A histidine in a loop marks one edge of this site on a CoA-binding protein from Bacteroidota. Nearby lie a helix bearing lysines and a largely nonpolar patch, and facing them is a 94-residue minibinder. Structures and outcomes alike are computed, so each verdict comes from a prediction and not an assay.

Target: MKSTLVFGASLKPHRISHQVVKKLRSRQINTSAFGVEEGHIDGVQVITNLNNLQSVHTISLYISPPNQPEYFDQILSLNPNRVIFNPGTENPEFYKLLRAKDIEVEIACTLTMLALDLY

Starting binder, the first baseline: MLTKEEKKALKVMEKVLDDEGVKYEVKEKKNAVIIYIGDFVNNFKFSKNDDGTLTISYTSSETTDDEVLDEFTDVLPLFWLKLKAELGVRVIFQ

Predicted starting complex, target first:
Amino acid sequence: MKSTLVFGASLKPHRISHQVVKKLRSRQINTSAFGVEEGHIDGVQVITNLNNLQSVHTISLYISPPNQPEYFDQILSLNPNRVIFNPGTENPEFYKLLRAKDIEVEIACTLTMLALDLY
Amino acid sequence: MLTKEEKKALKVMEKVLDDEGVKYEVKEKKNAVIIYIGDFVNNFKFSKNDDGTLTISYTSSETTDDEVLDEFTDVLPLFWLKLKAELGVRVIFQ
């Protein structure tokens, strides 16, 4: 199973990052969520601090490129197998850092991968 | 007013909505389309990239209707897939 951290999860139901948490859980994927506001999405706690988070297989990014640099070190230290850059989050500078640590970079839409069973 | 290319993108989105049985209303604006699903407002703004390709930026209003949200989140992946595959359109979700 590809345990997944949704990075940039929103408590607002209409936001894509909110719906991604719900869709991952509906597929019985072990799901963690990090965002700017603490709360819950269908029993998944949205945390604002990564200190106690265990490593995950996949990080699904919903943070825009200008906001990504402050998280580079934290994401690298989690050492995931892959990072998915969802539409609008593409950042070639970050690809270089990830690839240097042999972390797979996937430029894709997480919802589409789930819908097509390509996750 | 939508350009010819933007109208093609709208037709792709309308076909997806029609095929999925979603009831919707469309309002065309300059370089944008608003798709209403009940009181759920979905804005698709068109912009042209430096290489001449089209980007669609999606945003939406809040809604408390869980059934509408579930229905639409099944549609969004198809928009991304079909717009990219058929027209080379880049879709950005907000």
């Amino acid at each position: 199973m590809k345990s997944t951290l949704v990075f940039g999860a929103s408590l607002k139901p209409h936001r894509i990052s909110h719906q991604v948490v719900k869709k991952l859980r509906s597929r019985q994927i072990n799901t963690s969520a990090f965002g700017v506001e603490e709360g819950h999405i269908d029993g998944v706690q949205v945390i604002t601090n990564l200190n106690n988070l265990q490593s995950v297989h996949t990080i699904s990014l919903y943070i825009s490129p200008p906001n990504q640099p402050e998280y580079f070190d934290q994401i690298l230290s989690l050492n995931p197998n892959r990072v998915i850059f969802n539409p609008g989050t593409e950042n070639p500078e970050f690809y270089k850092l990830l690839r240097a640590k042999d972390i797979e970079v996937e430029i894709a839409c997480t919802l589409t991968m789930l819908a097509l069973d390509l996750y | 007013m939508l350009t010819k290319e933007e109208k093609k993108a709208l037709k792709v989105m309308e076909k997806v909505l029609d095929d999925e049985g979603v009831k919707y209303e469309v309002k065309e604006k300059k370089n944008a389309v608003i798709i209403y699903i009940g009181d759920f407002v979905n804005n698709f703004k068109f912009s042209k990239n430096d290489d001449g390709t089209l980007t669609i930026s999606y945003t939406s209003s809040e809604t408390t209707d869980d059934e509408v949200l579930d229905e639409f989140t099944d549609v969004l992946p198809l928009f991304w897939l079909k717009l990219k595959a058929e027209l080379g359109v880049r879709v950005i979700f907000q």

## Round 1

The edits are L69P+D74M+Q94S. In the binder's second helix, L69 packs on target P13 and H14, and D74 forms a salt bridge with target K23. Terminal Q94 makes a backbone hydrogen bond to target R15.

The predicted effect is negative, and the binder has no reliable placement. Proline may distort the helix, and methionine cannot pair with lysine's charge.

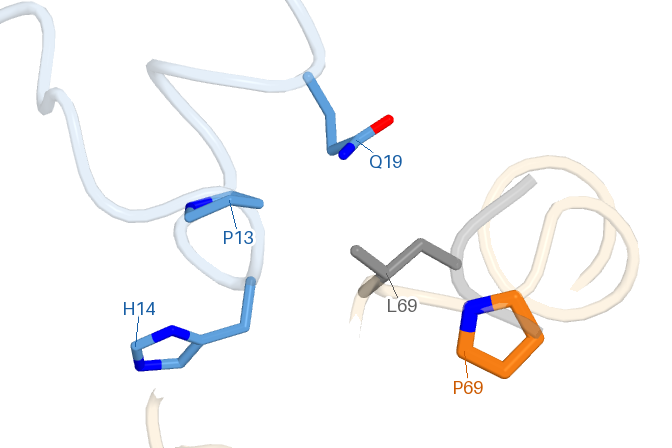
L69P overlaid on the earlier pose near target P13, H14 and Q19, with the old side chain gray, the new one orange and target residues blue. Each close-up shows one of several predicted models, with close polar atoms joined by dashes; the text follows the consensus of the predictions, so the two can differ.

## Round 2

In S60Y+S61P+L81M, two serines at the end of the binder's fourth strand graze target H14, while helical L81 rests on target L116.

The predicted effect is negative, leaving the docking uncertain. Tyrosine could crowd the histidine loop, or proline could bend the strand's exit.

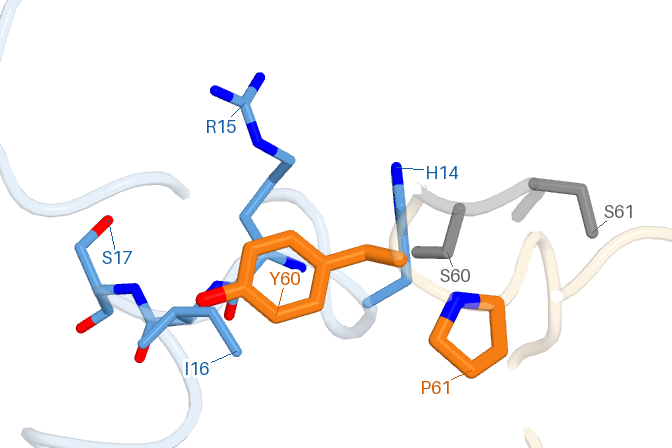
S60Y+S61P overlaid on the earlier pose beside target H14, R15 and I16.

## Round 3

L69N+L81A replaces the binder leucines that touch target P13 and H14 at one end of the interface and L116 at the other.

This pair has a negative predicted effect. No trustworthy pose emerges, plausibly because both ends lose nonpolar surface together.

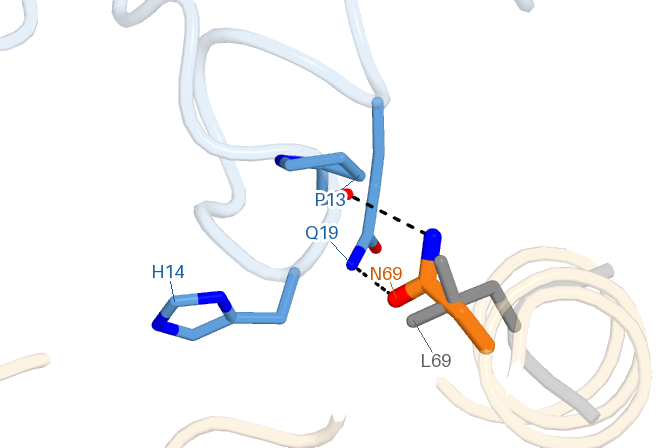
L69N with target P13, H14 and Q19.

## Round 4

S60Y+L76W enlarges binder S60, at the fringe of target H14, and L76, which lies against target I16.

The prediction is negative, with no settled binding mode. Two bulky rings may not fit around this loop and helix, though neither is tested alone.

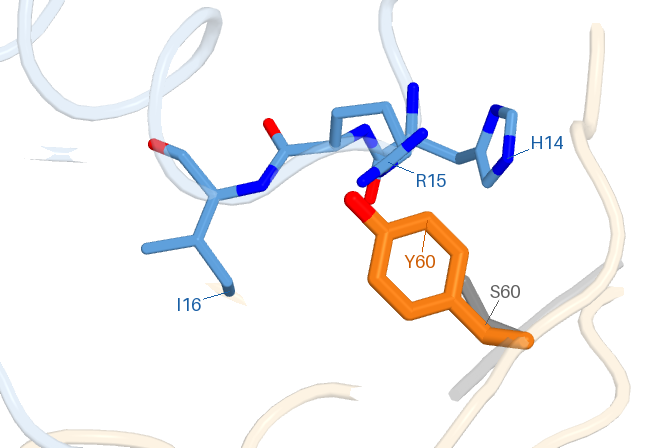
S60Y overlaid on the earlier pose near target H14, R15 and I16.

## Round 5

D70N+D74V+L81E alters the binder's second helix. D70 brushes target Q19 and K23, D74 pairs with K23, and L81 covers target L116.

Once more the predicted effect is negative and the pose unresolved. Removing two acids near a lysine while putting one against a leucine probably mismatches both surfaces. The starting design remains the baseline.

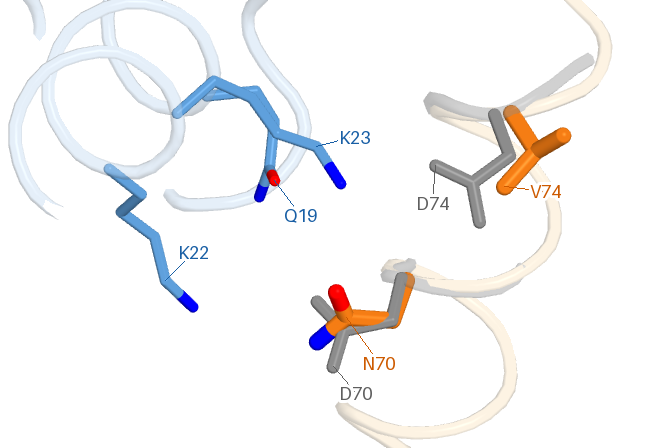
D70N+D74V overlaid on the earlier pose near target Q19, K22 and K23.

## Round 6

The edits are E20K+P77A+L78Y. Binder P77 packs on target L111, T112 and A115, with a backbone hydrogen bond to T112. Neither E20, in the first helix, nor L78 has a steady target contact.

The predicted effect is positive and large, and all three edits enter the baseline. A77 keeps the contacts with L111 and T112, including the hydrogen bond, and Y78 reaches target L116. Binder D66 gains a salt bridge with target K22, and L81 now meets T112. K20 stays clear of the target. Alanine may let the helix sit more regularly while tyrosine extends the nonpolar contact, but the credit cannot be divided.

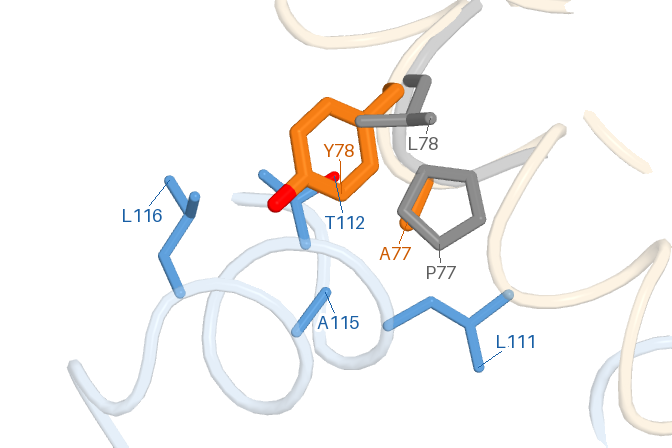
P77A+L78Y with target L111, T112, A115 and L116.

## Round 7

D70N+L76I changes binder D70, now held to target K23 by a salt bridge and a backbone hydrogen bond, and L76, which only skims target I16.

Against the new baseline, the predicted effect is negative. N70 hydrogen-bonds to K23 without the charge pairing, and I76 just reaches target I16 and L111. Packing gains elsewhere, including binder Y78 on target A115, do not compensate. The lost charge may matter, as may isoleucine's weaker preference for helices.

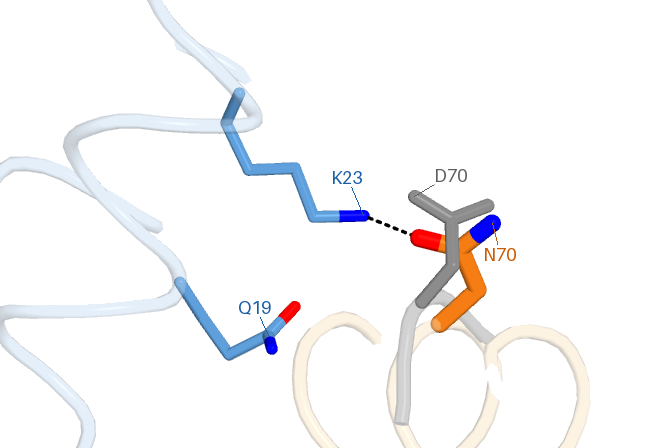
D70N beside target Q19 and K23.

## Round 8

A77P+W80Y restores proline where binder A77 meets target L111 and T112, and shrinks W80, which spans target P87, A108, C109 and T112.

The predicted effect comes out negative. P77 regains target A115, but Y80 packs only on P87 and C109. Binder D70 loses its backbone bond to target K23, and L81 leaves T112. Changes so far apart suggest that the helix shifts, perhaps because of proline.

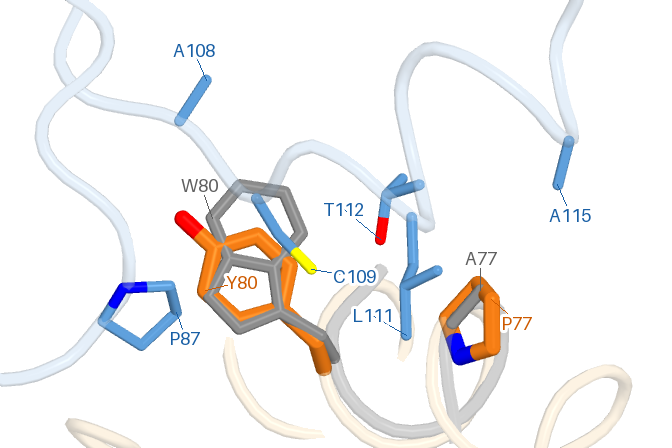
A77P+W80Y with target P87, C109, L111, T112 and A115.

## Round 9

Y78R+I92P+F93L involves binder Y78, on target L116, and two residues of the last strand: I92, on target G88, and F93, on target I16 and C109.

A large negative effect is predicted, and the complex has no dependable arrangement. Two aromatic rings disappear and proline removes a backbone hydrogen-bond donor from the strand; any of these could be responsible.

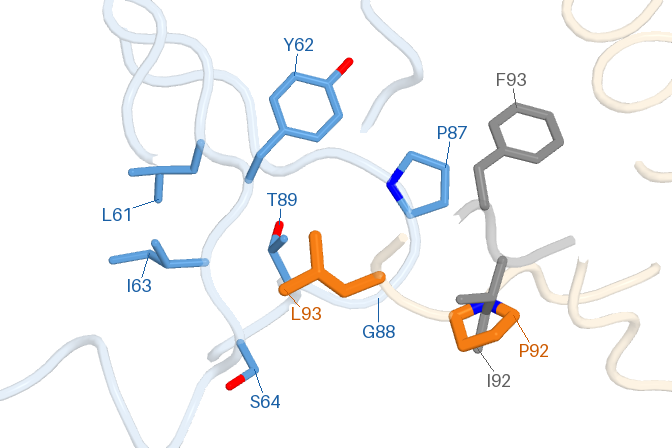
I92P+F93L overlaid on the earlier pose near target P87, G88 and T89.

## Round 10

L69Q+Q94W replaces binder L69, against target P13 and H14, and Q94, which hydrogen-bonds to target R15 through backbone and side chain.

The predicted effect is neutral, so the baseline stands. Q69 packs on target Q19 instead, W94 lightly touches target H14, R15, I16 and G88, and binder Y58 gains packing on I16. These peripheral contacts appear to be exchangeable.

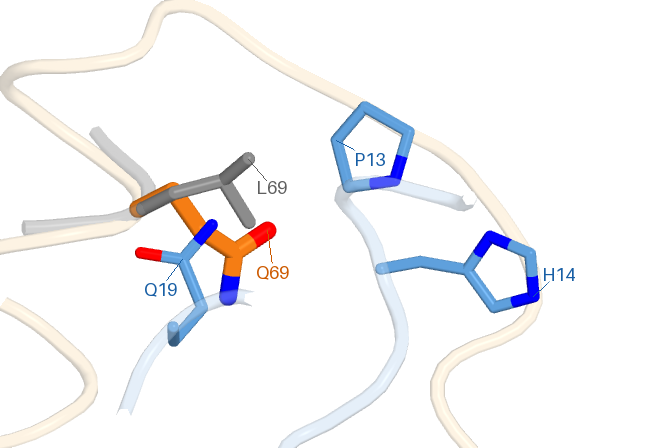
L69Q near target P13, H14 and Q19.

## Round 11

In D65N+W80Y, binder D65 is a loop residue without a steady target partner, and W80 covers target P87, A108, C109 and T112.

Here the predicted effect is positive, and both edits are carried forward. Y80 gives up A108 but holds the other three. Binder F93 gains packing on target P87, and Q94 on target R15, while N65 makes no steady contact. The smaller ring may let the last strand settle closer, although neutralizing D65 could also contribute. Since W80Y also appears in round 8, suspicion there falls more on proline.

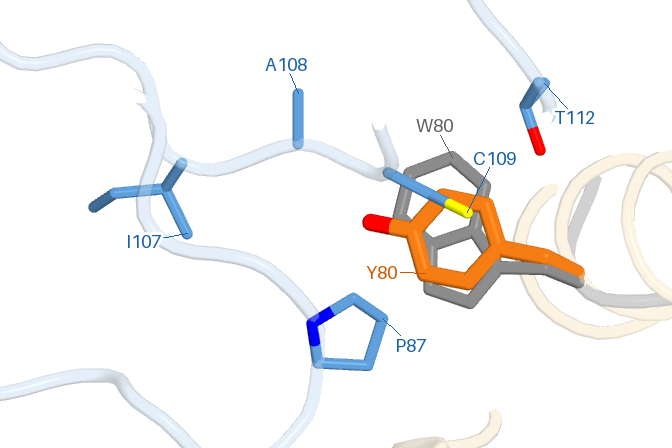
W80Y with target P87, A108, C109 and T112.

## Round 12

Y58K+L81Y changes binder Y58, a fourth-strand residue on target I16, and L81, on target T112 and L116.

Their predicted effect is negative. K58 merely grazes target H14, while Y81 keeps the leucine's partners. In the binder's tail, I92, F93 and Q94 lose their packing, despite a new salt bridge from R90 to target E90 and a backbone bond from Q94 to I16. Lysine probably covers I16 poorly, and the larger Y81 may nudge the binder.

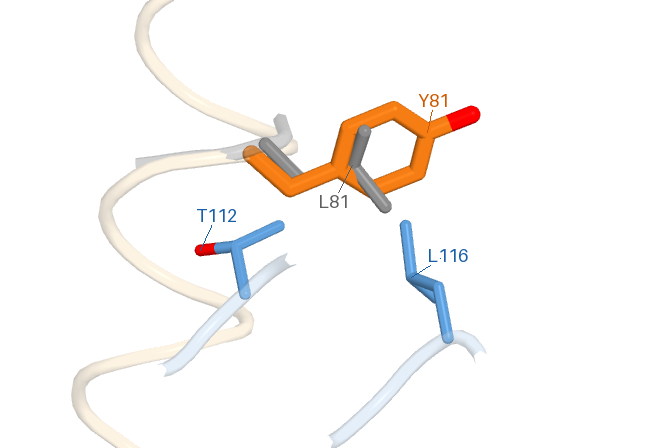
L81Y with target T112 and L116.

## Round 13

D18K+Y36K places lysines in the binder's first helix and second strand, where neither old residue steadily touches the target.

The predicted effect is essentially nil, and the edits are dropped. Both lysines also lack contacts. Binder F93 gains a backbone bond with target P87 as Q94 loses its packing on target R15. Added positive charge away from the interface seems to offer little.

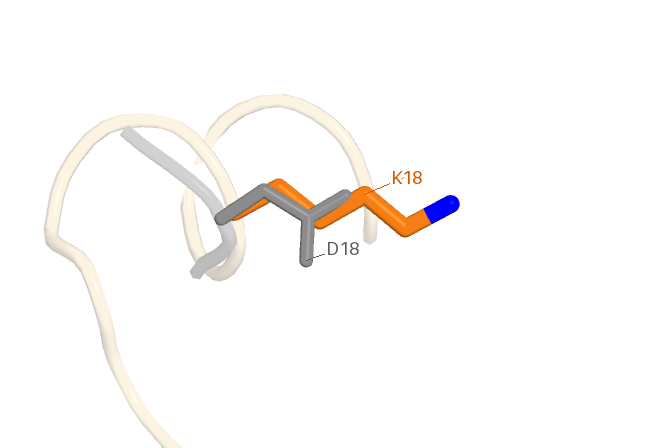
D18K, with no target residue close enough to draw.

## Round 14

K4E+T64W+F72Y edits binder T64, a loop residue just reaching target P13, along with helical K4 and F72, which have no steady target contacts.

The predicted effect is strongly negative. None of the new side chains engages the target. Binder F93 leaves target P87 and Q94 leaves target R15, while S60 bonds to the backbone of target H14 and R90 pairs with target E90. The contacts do not explain so large a drop; a disturbance of the binder's own fold is possible.

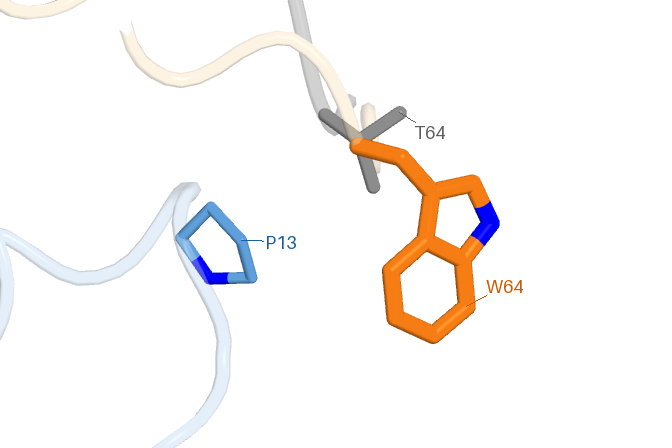
T64W near target P13.

## Round 15

L76F+Y80K replaces binder L76, against target I16, and Y80, against target P87, C109 and T112.

The result is a large negative predicted effect, with no credible docking. Lysine likely brings an unpaired charge into a patch suited to a ring, and phenylalanine may crowd I16.

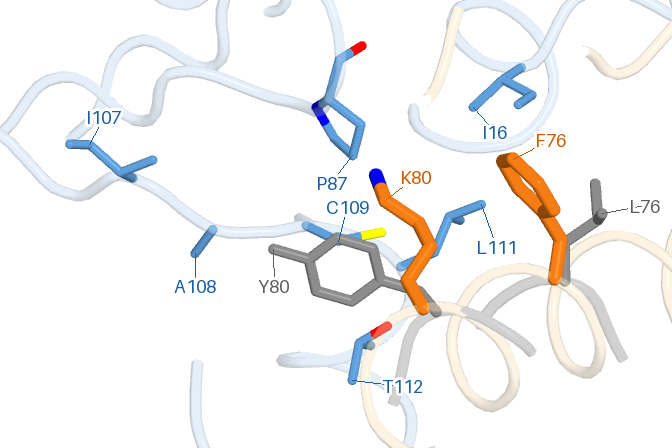
L76F+Y80K overlaid on the earlier pose near target I16, P87, C109 and T112.

## Round 16

L69M+V91F alters binder L69, on target P13 and H14, and last-strand V91, at the margin of target P87 and G88.

No clear change is predicted, and neither edit is kept. M69 packs on target H14 and Q19, and F91 packs on P87 and makes a backbone bond with G88. Binder Y80 reaches target A108, and F93 bonds to the P87 backbone. Extra contacts evidently need not improve the prediction.

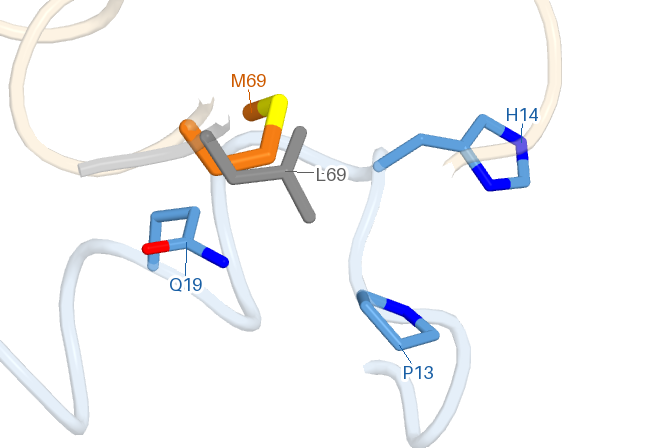
L69M beside target P13, H14 and Q19.

## Round 17

E62I+D74E changes binder E62, a loop residue packed on target H14, and D74, the salt-bridge partner of target K23.

The predicted effect is negative by a wide margin. I62 still packs on H14, but E74 loses K23 and only brushes target A115. Binder Q94 leaves target R15, and R90 pairs with target E90. Aspartate's shorter reach may matter as well as its charge, though losing the acid beside H14 could also be costly.

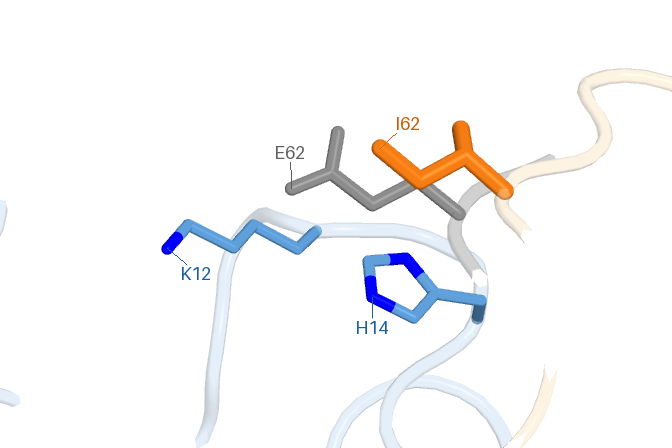
E62I near target K12 and H14.

## What the target wants

The best design is the baseline from round 11. It carries E20K+D65N+P77A+L78Y+W80Y, is predicted to be far better than the start, and has a confidently modelled interface.

Final binder: MLTKEEKKALKVMEKVLDDKGVKYEVKEKKNAVIIYIGDFVNNFKFSKNDDGTLTISYTSSETTNDEVLDEFTDVLAYFYLKLKAELGVRVIFQ

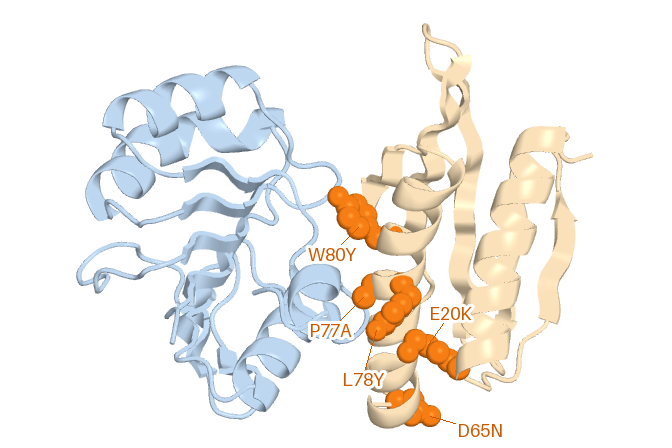
The final complex, with the target pale blue, the binder pale orange and side chains that differ from the start as orange spheres.

The predictions favor a binder helix with two kinds of surface, though every edit is judged in combination. At one end, aspartates 66, 70 and 74 pair with target K22 and K23. Further along, T73, small A77, aromatic Y78 and Y80, and L81 cover the target patch of P87, C109, L111, T112, A115 and L116. Binder Y58, L76 and F93 surround target I16, I92 rests on target G88, and E62 meets target H14. Binder positions 69, 91 and 94 look more tolerant.

The predictions disfavor every tested variant that replaces binder D70, D74, L76 or L81, even conservatively. They also argue against new prolines in the contacting helix or last strand, bulk at binder position 60, and charged side chains in place of the rings and leucine that cover the target's nonpolar surface.